A surface made of small hydrophobic side chains and exposed charges poses a chemical problem for a binder: it offers little to bury, and any charge that is covered must be compensated for the water it loses. The site considered here, on an ABM domain-containing protein from an Actinomycetes bacterium, was of this kind, and the binder was a nanobody. All structures and outcomes below were computed, so each verdict reflects a predicted interface rather than a measured affinity.

Target sequence: MTYAYVQDVAAGWEAYERVAAALGEETPDGLIVHAAGPTGGGFRIVEVWESEASWERFREERLRPAVRAVAGDAPAQEPVFESLAVKHVIRA

Starting nanobody: EVQLVESGGGVVQPGGSLRLSCAASGSISSITALAWYRQAPGKQRELVALIFSDGDTYSADSVKGRFTISRVNAKDTVYLQMNSLRPEDTALYYCYMYKPVDDGVLRYWGQGTLVTVSS

Predicted structure:
């Protein structure tokens, strides 16, 4: 089942860029859309995945190491997730 | 436009050392991150070590204590000191640069330098 969420992070855009640098540019298997940008309170990420399982694999295999590269073992600020029960996807 | 040229790869025995160099054709002083990645045949490319503009560094658990990333901004060069090499370190090693710009980011990869660790 298609998996989508919005994440708001109360940190500066530089923090997004440091994690993006650590991830490299290889598109993860199962990613449909990634969009991100600064907001008045930090930055926001919008993602759509082919499945929650594909997102969980990316999170464990690539995202957690990249976050560790940026922040070490220190606790990151707790992200705010809002998931979407996806009923319809149109791809360009 | 920045070009990255890796050098220093070669064939070495287990337990040996190599120092990889990555020369950039432009200034590295404003770069968010510089890194070394590696790719063994049939495997996905993986992050080996990373250095940020403020000097913070990271090394993957598989190489921690054995590999050290450093940079010399005056030479526009990034290094990877590789000690206590093991056969599983055999891979093509890539230099990587992440450069933020006004309307996005620029990512640069070198062509790679081969490291082979075999007895």

Residues are numbered sequentially along each chain, not by an antibody scheme, and belong to the binder unless assigned to the target. In the starting model, CDR2 lay against target Arg18, Ala22 and Ala69, while CDR3 ran from target Glu17 across Ala20 and Ala21 to Glu25.

## Step 1: Positions 98, 100 and 107

Once Tyr98His, Pro100Tyr and Arg107Lys were introduced, the nanobody became a weaker binder in the prediction. Tyr98 had covered target Glu17, Ala20 and Ala21, with Pro100 against target Glu17 and Arg107 against target Glu25. The variant could not be placed reliably, and the loss could not be traced to any one of these CDR3 changes. The starting design was retained.

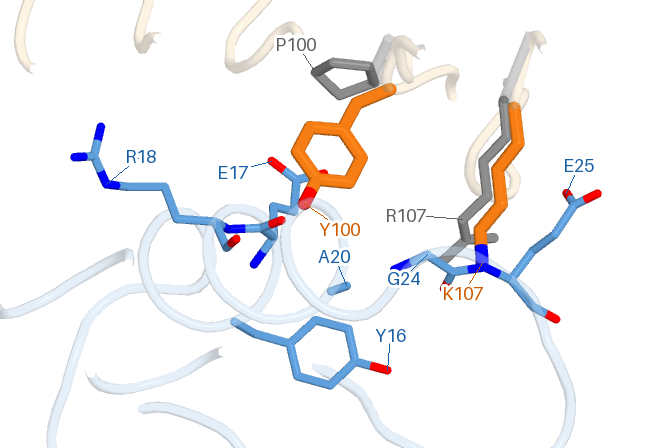
Arg107Lys and Pro100Tyr are overlaid on the earlier pose near target Glu17 and Glu25, with old side chains in gray, new ones in orange and target residues in blue. Only one of the repeated predictions is pictured each time, with dashes for its possible hydrogen bonds; the discussion ignores those that don't recur across predictions.

## Step 2: Positions 96, 98 and 107

The binder carrying Tyr96His, Tyr98Arg and Arg107Lys outperformed the starting design in predicted binding. The pose shifted, and all three new side chains converged on target Glu25. Whereas Tyr96 had hydrogen-bonded to the backbone of target Ala21, His96 bonded to the glutamate, and Arg98 and Lys107 each formed a salt bridge with it. Arg98 also still covered target Ala20 and Ala21.

In the framework, Trp109 lost its hydrogen bond to target Glu25, while Tyr37 gained one to that residue's backbone and settled against target Gly24. Surrounding a carboxylate with donors and positive charge plausibly explained the gain, although the individual contributions were not separated. All three changes were carried forward.

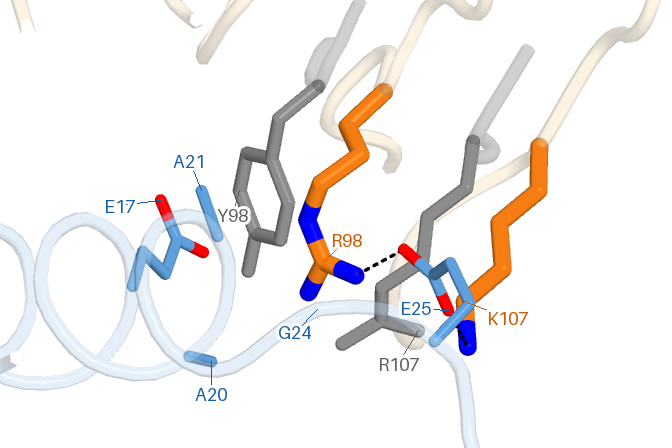
Tyr98Arg and Arg107Lys are shown with target Glu17, Ala20, Ala21 and Glu25.

## Step 3: Position 50

In the presence of Leu50Arg, modelled binding appeared greatly diminished. Leu50, in CDR2, had rested on target Ala21 and Ala22, and no dependable pose emerged after its replacement. Alanine methyl groups cannot solvate a guanidinium group, so a long, charged residue was probably ill suited to this patch. Leucine was kept.

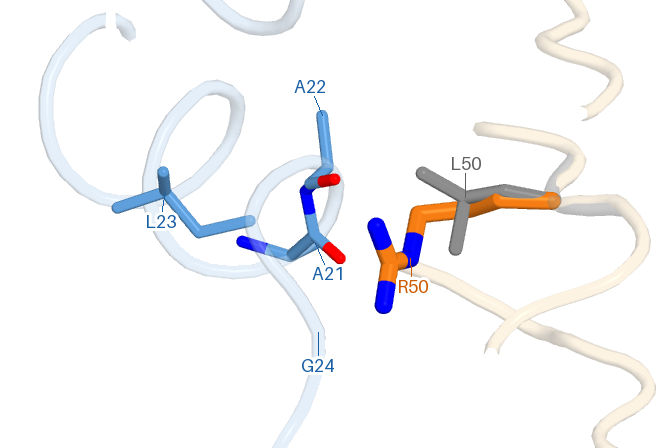
Leu50Arg is superimposed on the earlier pose beside target Ala21 and Ala22.

## Step 4: Positions 52 and 56

Where Phe52Leu and Asp56Glu were made, predicted affinity fell sharply. Both original residues had engaged target Arg18, Phe52 through packing and Asp56 through a salt bridge. The variant kept the negative charge, one methylene further out, but had no well-defined binding mode. Either change might have been responsible, and neither was adopted.

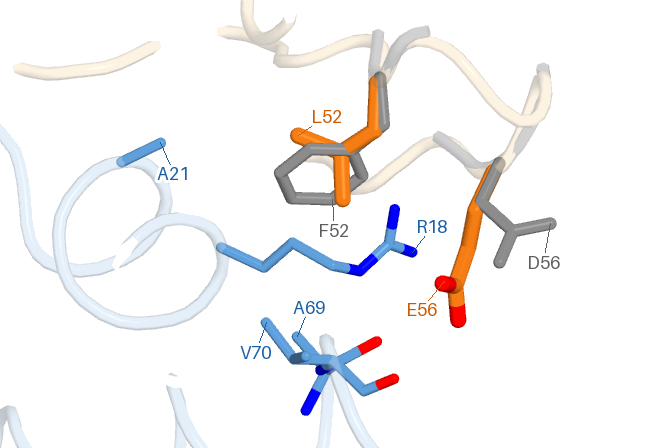
Phe52Leu and Asp56Glu are laid onto the earlier pose near target Arg18, Ala69 and Val70.

## Step 5: Position 52 alone

When Phe52Leu was introduced by itself, the computed verdict was severe impairment. Again the complex could not be modelled with confidence, so this change was sufficient for a loss like that of the previous step. A flat aromatic ring can lie along an arginine side chain, and branched leucine presumably could not support target Arg18 in the same way. Phe52 stayed.

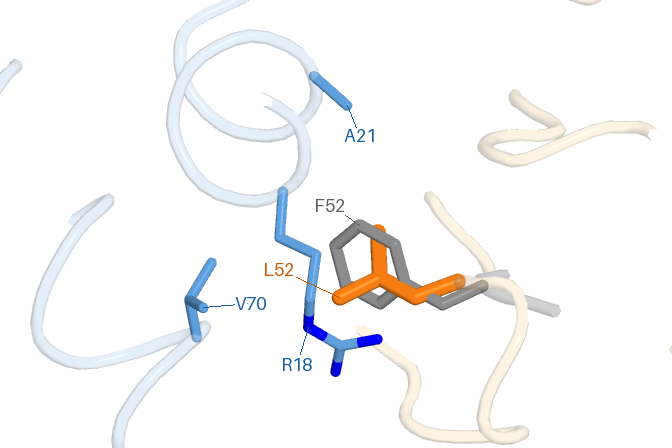
Phe52Leu is overlaid on the earlier pose with target Arg18, Ala21 and Val70.

## Step 6: Position 105

Once Val105Ile was introduced, the nanobody was predicted to bind about as tightly as the best design so far. Valine had only grazed target Glu17, and the larger isoleucine made fuller contact, but Thr32 in CDR1 lost its own contact with that glutamate. One small contact may simply have replaced another, and the change was not retained.

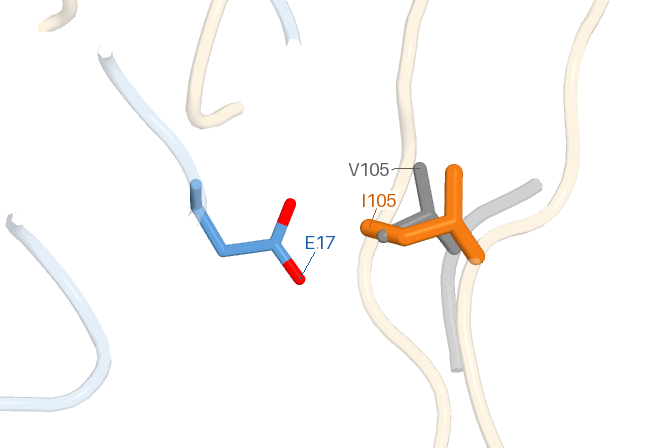
Val105Ile is shown beside target Glu17.

## Step 7: Position 54

The binder carrying Asp54Ser underperformed the best design so far in predicted binding. Asp54 had formed a salt bridge with target Arg18, which the shorter, neutral serine scarcely reached. Loss of the ion pair was the likely cause, even with Asp56 still present, and the aspartate was kept.

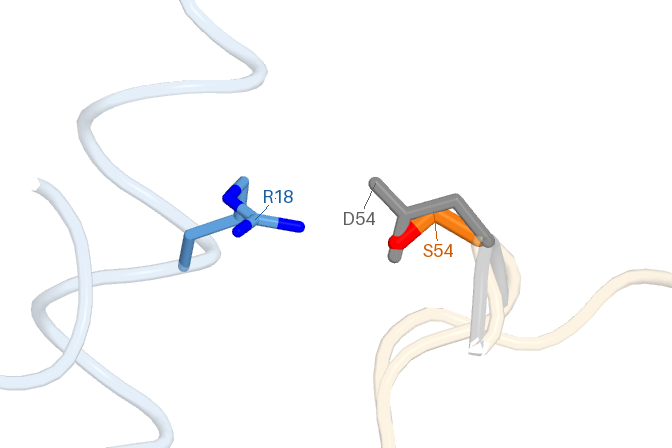
Asp54Ser is shown next to target Arg18.

## Step 8: Position 100

In the presence of Pro100Leu, modelled binding appeared enhanced. In the shifted pose, Pro100 had made no consistent contact, whereas leucine reached target Trp13 and Glu17. Elsewhere, Phe52 gained a contact with target Val70. Burying an aliphatic side chain against the indole probably helped, and removing proline's backbone constraint may also have let CDR3 adjust. Leu100 was carried forward.

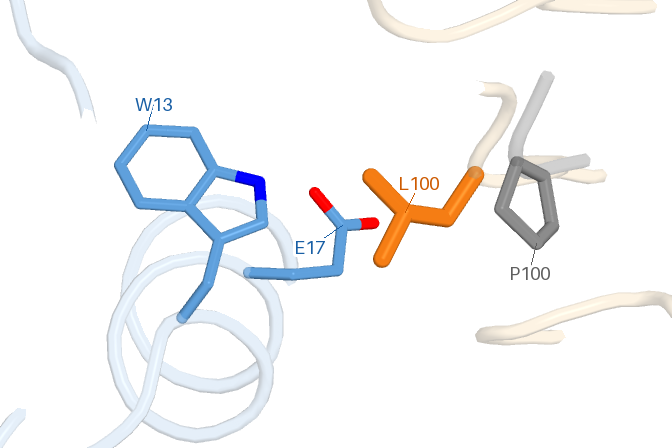
Pro100Leu is shown with target Trp13 and Glu17.

## Step 9: Ring size at position 52

Where Phe52Trp was made, predicted affinity dropped steeply. Tryptophan preserved the contacts of phenylalanine with target Arg18 and Val70 and added one with target Ala22, so the contacts did not explain the loss. The best design so far kept its phenylalanine.

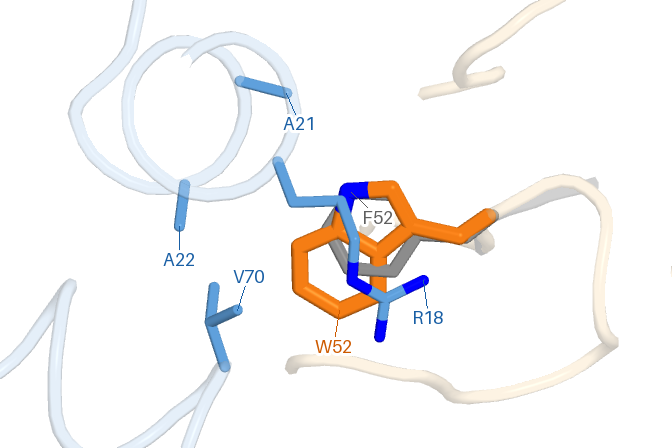
Phe52Trp is shown among target Arg18, Ala21, Ala22 and Val70.

## Step 10: Positions 33, 98 and 100

When Ala33Gly, Arg98Gly and Leu100Arg were introduced, the computed verdict was a large impairment. Ala33 had merely brushed target Ala21, but Arg98 had by now formed salt bridges with both target Glu17 and Glu25, and Leu100 had lain against target Trp13 and Glu17. No credible pose remained. Removing the bridging arginine and charging a hydrophobic contact were both plausible causes, as was the flexibility of two glycines. All three changes were discarded.

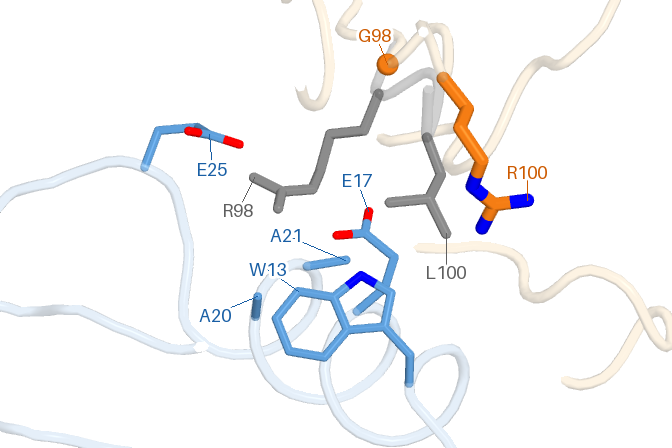
Leu100Arg and Arg98Gly are laid onto the earlier pose near target Trp13, Glu17 and Glu25.

## Step 11: Positions 52 and 58

Once Phe52Trp and Tyr58Leu were introduced together, the nanobody became a tighter binder in the prediction. Trp52 touched target Arg18, Ala22 and Val70, as in step 9, but now also hydrogen-bonded to the backbone of that arginine. Leu58 kept the tyrosine's contact with target Ala69 and extended to target Ala22, from which Leu47 and Leu50 withdrew.

Only Tyr58Leu distinguished this variant from that of step 9, which suggested that a smaller neighbor let the indole settle into a better orientation. Leu58 was not tested without Trp52, and the two were carried forward as a pair.

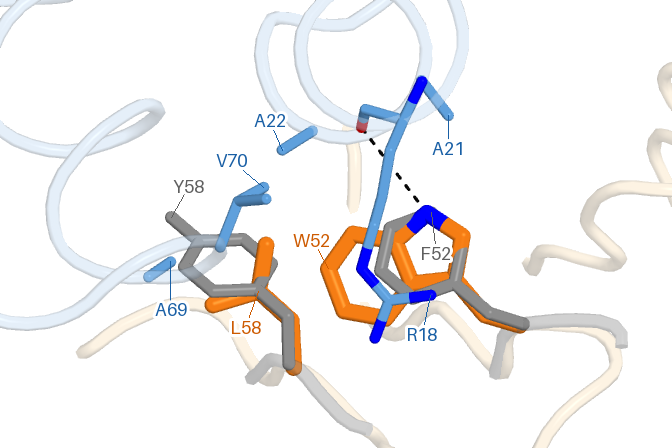
Phe52Trp and Tyr58Leu are shown with target Arg18, Ala22, Ala69 and Val70.

## Step 12: Positions 105 and 107

The binder carrying Val105Phe and Lys107Asn fell far short of the best design so far in predicted binding. Val105 had been at the margin of target Glu17, while Lys107 had formed an ion pair with target Glu25. The variant lacked a trustworthy pose. Short, neutral asparagine could not supply that ion pair, though the bulk of phenylalanine may also have interfered. Neither change was kept.

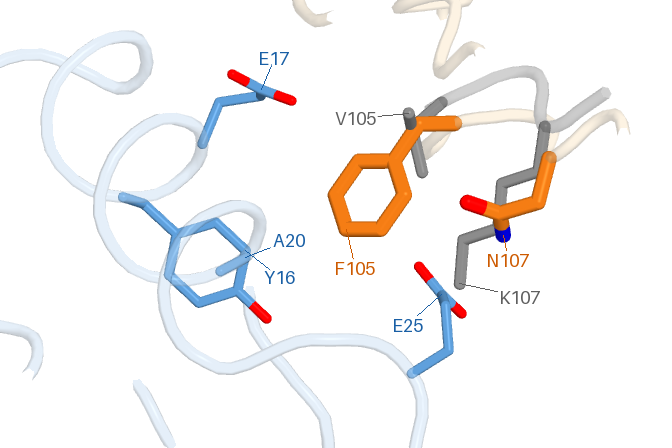
Val105Phe and Lys107Asn are shown with target Tyr16, Glu17, Ala20 and Glu25.

## Step 13: Positions 31, 32 and 56

In the presence of Ile31Phe, Thr32Ser and Asp56Ser, modelled binding appeared enhanced. Residue 31 made no persistent target contact in either form. Ser32 stayed against target Glu17 and added a hydrogen bond to it, while Ser56 exchanged the salt bridge to target Arg18 for a hydrogen bond. The new CDR1 bond may have contributed, but no change was isolated. A second carboxylate beside the arginine was evidently dispensable in this setting, and all three changes were carried forward.

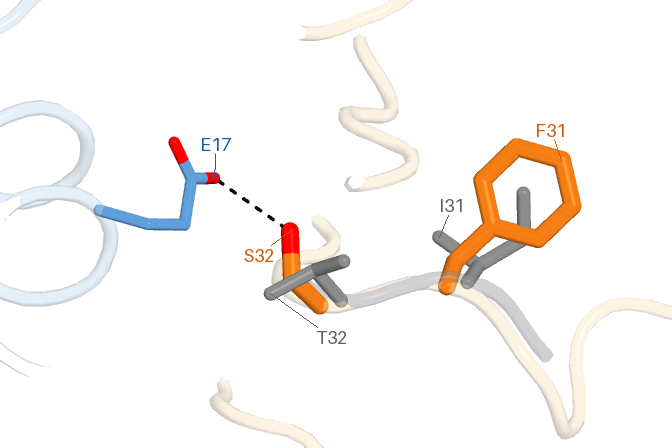
Thr32Ser and Ile31Phe are shown with target Glu17.

## Step 14: Positions 56 and 96

Where Ser56Glu and His96Lys were made, predicted affinity declined markedly. Both changes offered complementary charge, yet Glu56 hardly met target Arg18, to which serine had hydrogen-bonded. Lys96 replaced the histidine's hydrogen bond with a salt bridge to target Glu25, but Tyr37 lost its bond to that residue's backbone. A third cation at this glutamate may have added too little to repay the lost hydrogen bonds. Ser56 and His96 were retained.

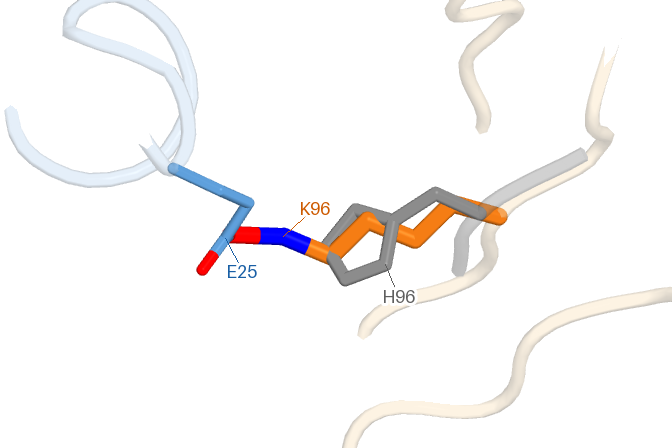
His96Lys is shown beside target Glu25.

## Step 15: Positions 54 and 98

When Asp54Ser and Arg98Gln were introduced, the computed verdict was a pronounced impairment. The changes removed the charges that had paired Asp54 with target Arg18 and Arg98 with target Glu17 and Glu25, and the binder could no longer be positioned reliably. Asp54Ser alone had been less damaging on an earlier design, so neutralizing residue 98 probably added to the loss. Both were rejected.

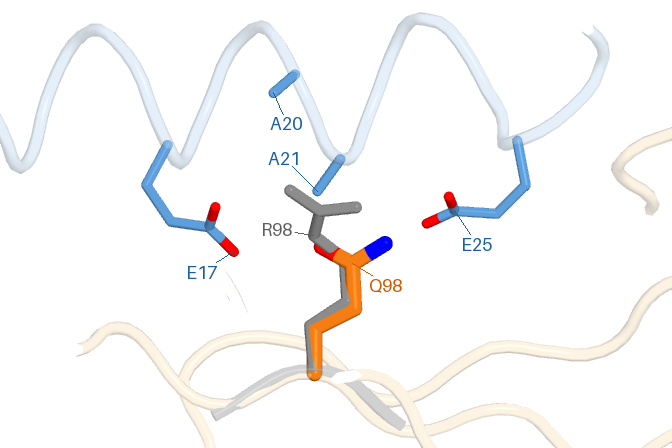
Arg98Gln is superimposed on the earlier pose with target Glu17, Ala20, Ala21 and Glu25.

## Step 16: Positions 96, 98 and 107 revisited

Once His96Tyr, Arg98Tyr and Lys107Arg were introduced, the nanobody became a far weaker binder in the prediction. These changes reversed step 2, replacing the three CDR3 side chains gathered around target Glu25, one of which also paired with target Glu17. No convincing pose was found, suggesting that the later gains still depended on this polar network. The reversal was not adopted.

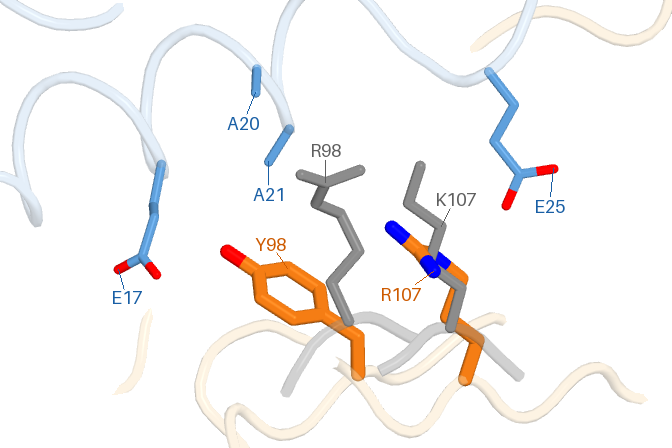
Arg98Tyr and Lys107Arg are overlaid on the earlier pose near target Glu17, Ala20, Ala21 and Glu25.

## The resulting design

The best design overall was that of step 13, which had a confidently modelled interface and was predicted to bind far better than the starting nanobody. It carried Ile31Phe, Thr32Ser, Phe52Trp, Asp56Ser, Tyr58Leu, Tyr96His, Tyr98Arg, Pro100Leu and Arg107Lys.

Final nanobody: EVQLVESGGGVVQPGGSLRLSCAASGSISSFSALAWYRQAPGKQRELVALIWSDGSTLSADSVKGRFTISRVNAKDTVYLQMNSLRPEDTALYYCHMRKLVDDGVLKYWGQGTLVTVSS

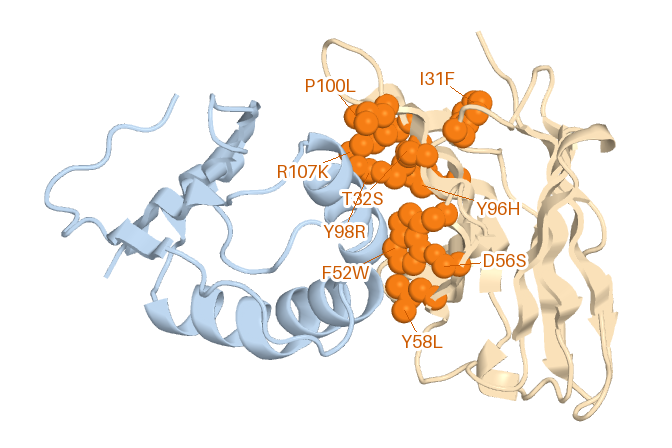
The whole final complex is shown with the target in pale blue, the binder in pale orange and the side chains that differ from the start as orange spheres.

The predictions favored a binder that answered each of the site's charges while covering the nonpolar surface between them. Target Glu25 was best met by His96, Arg98 and Lys107 together, with Tyr37 bonding to its backbone, and target Glu17 by the same arginine and a small hydroxyl at position 32. Target Arg18 called for an aromatic ring at 52 and a carboxylate at 54, whereas serine sufficed at 56. Leucines suited the nonpolar patches: position 50 on target Ala21, 58 on target Ala22 and Ala69, and 100 on target Trp13.

The predictions disfavored arginine at 50, leucine at 52, tryptophan at 52 while Tyr58 remained, and every variant that removed the charge at 54, 98 or 107. Adding complementary charge at 56 and 96 together was also unfavorable, which suggested that the placement of a charge mattered as much as its sign.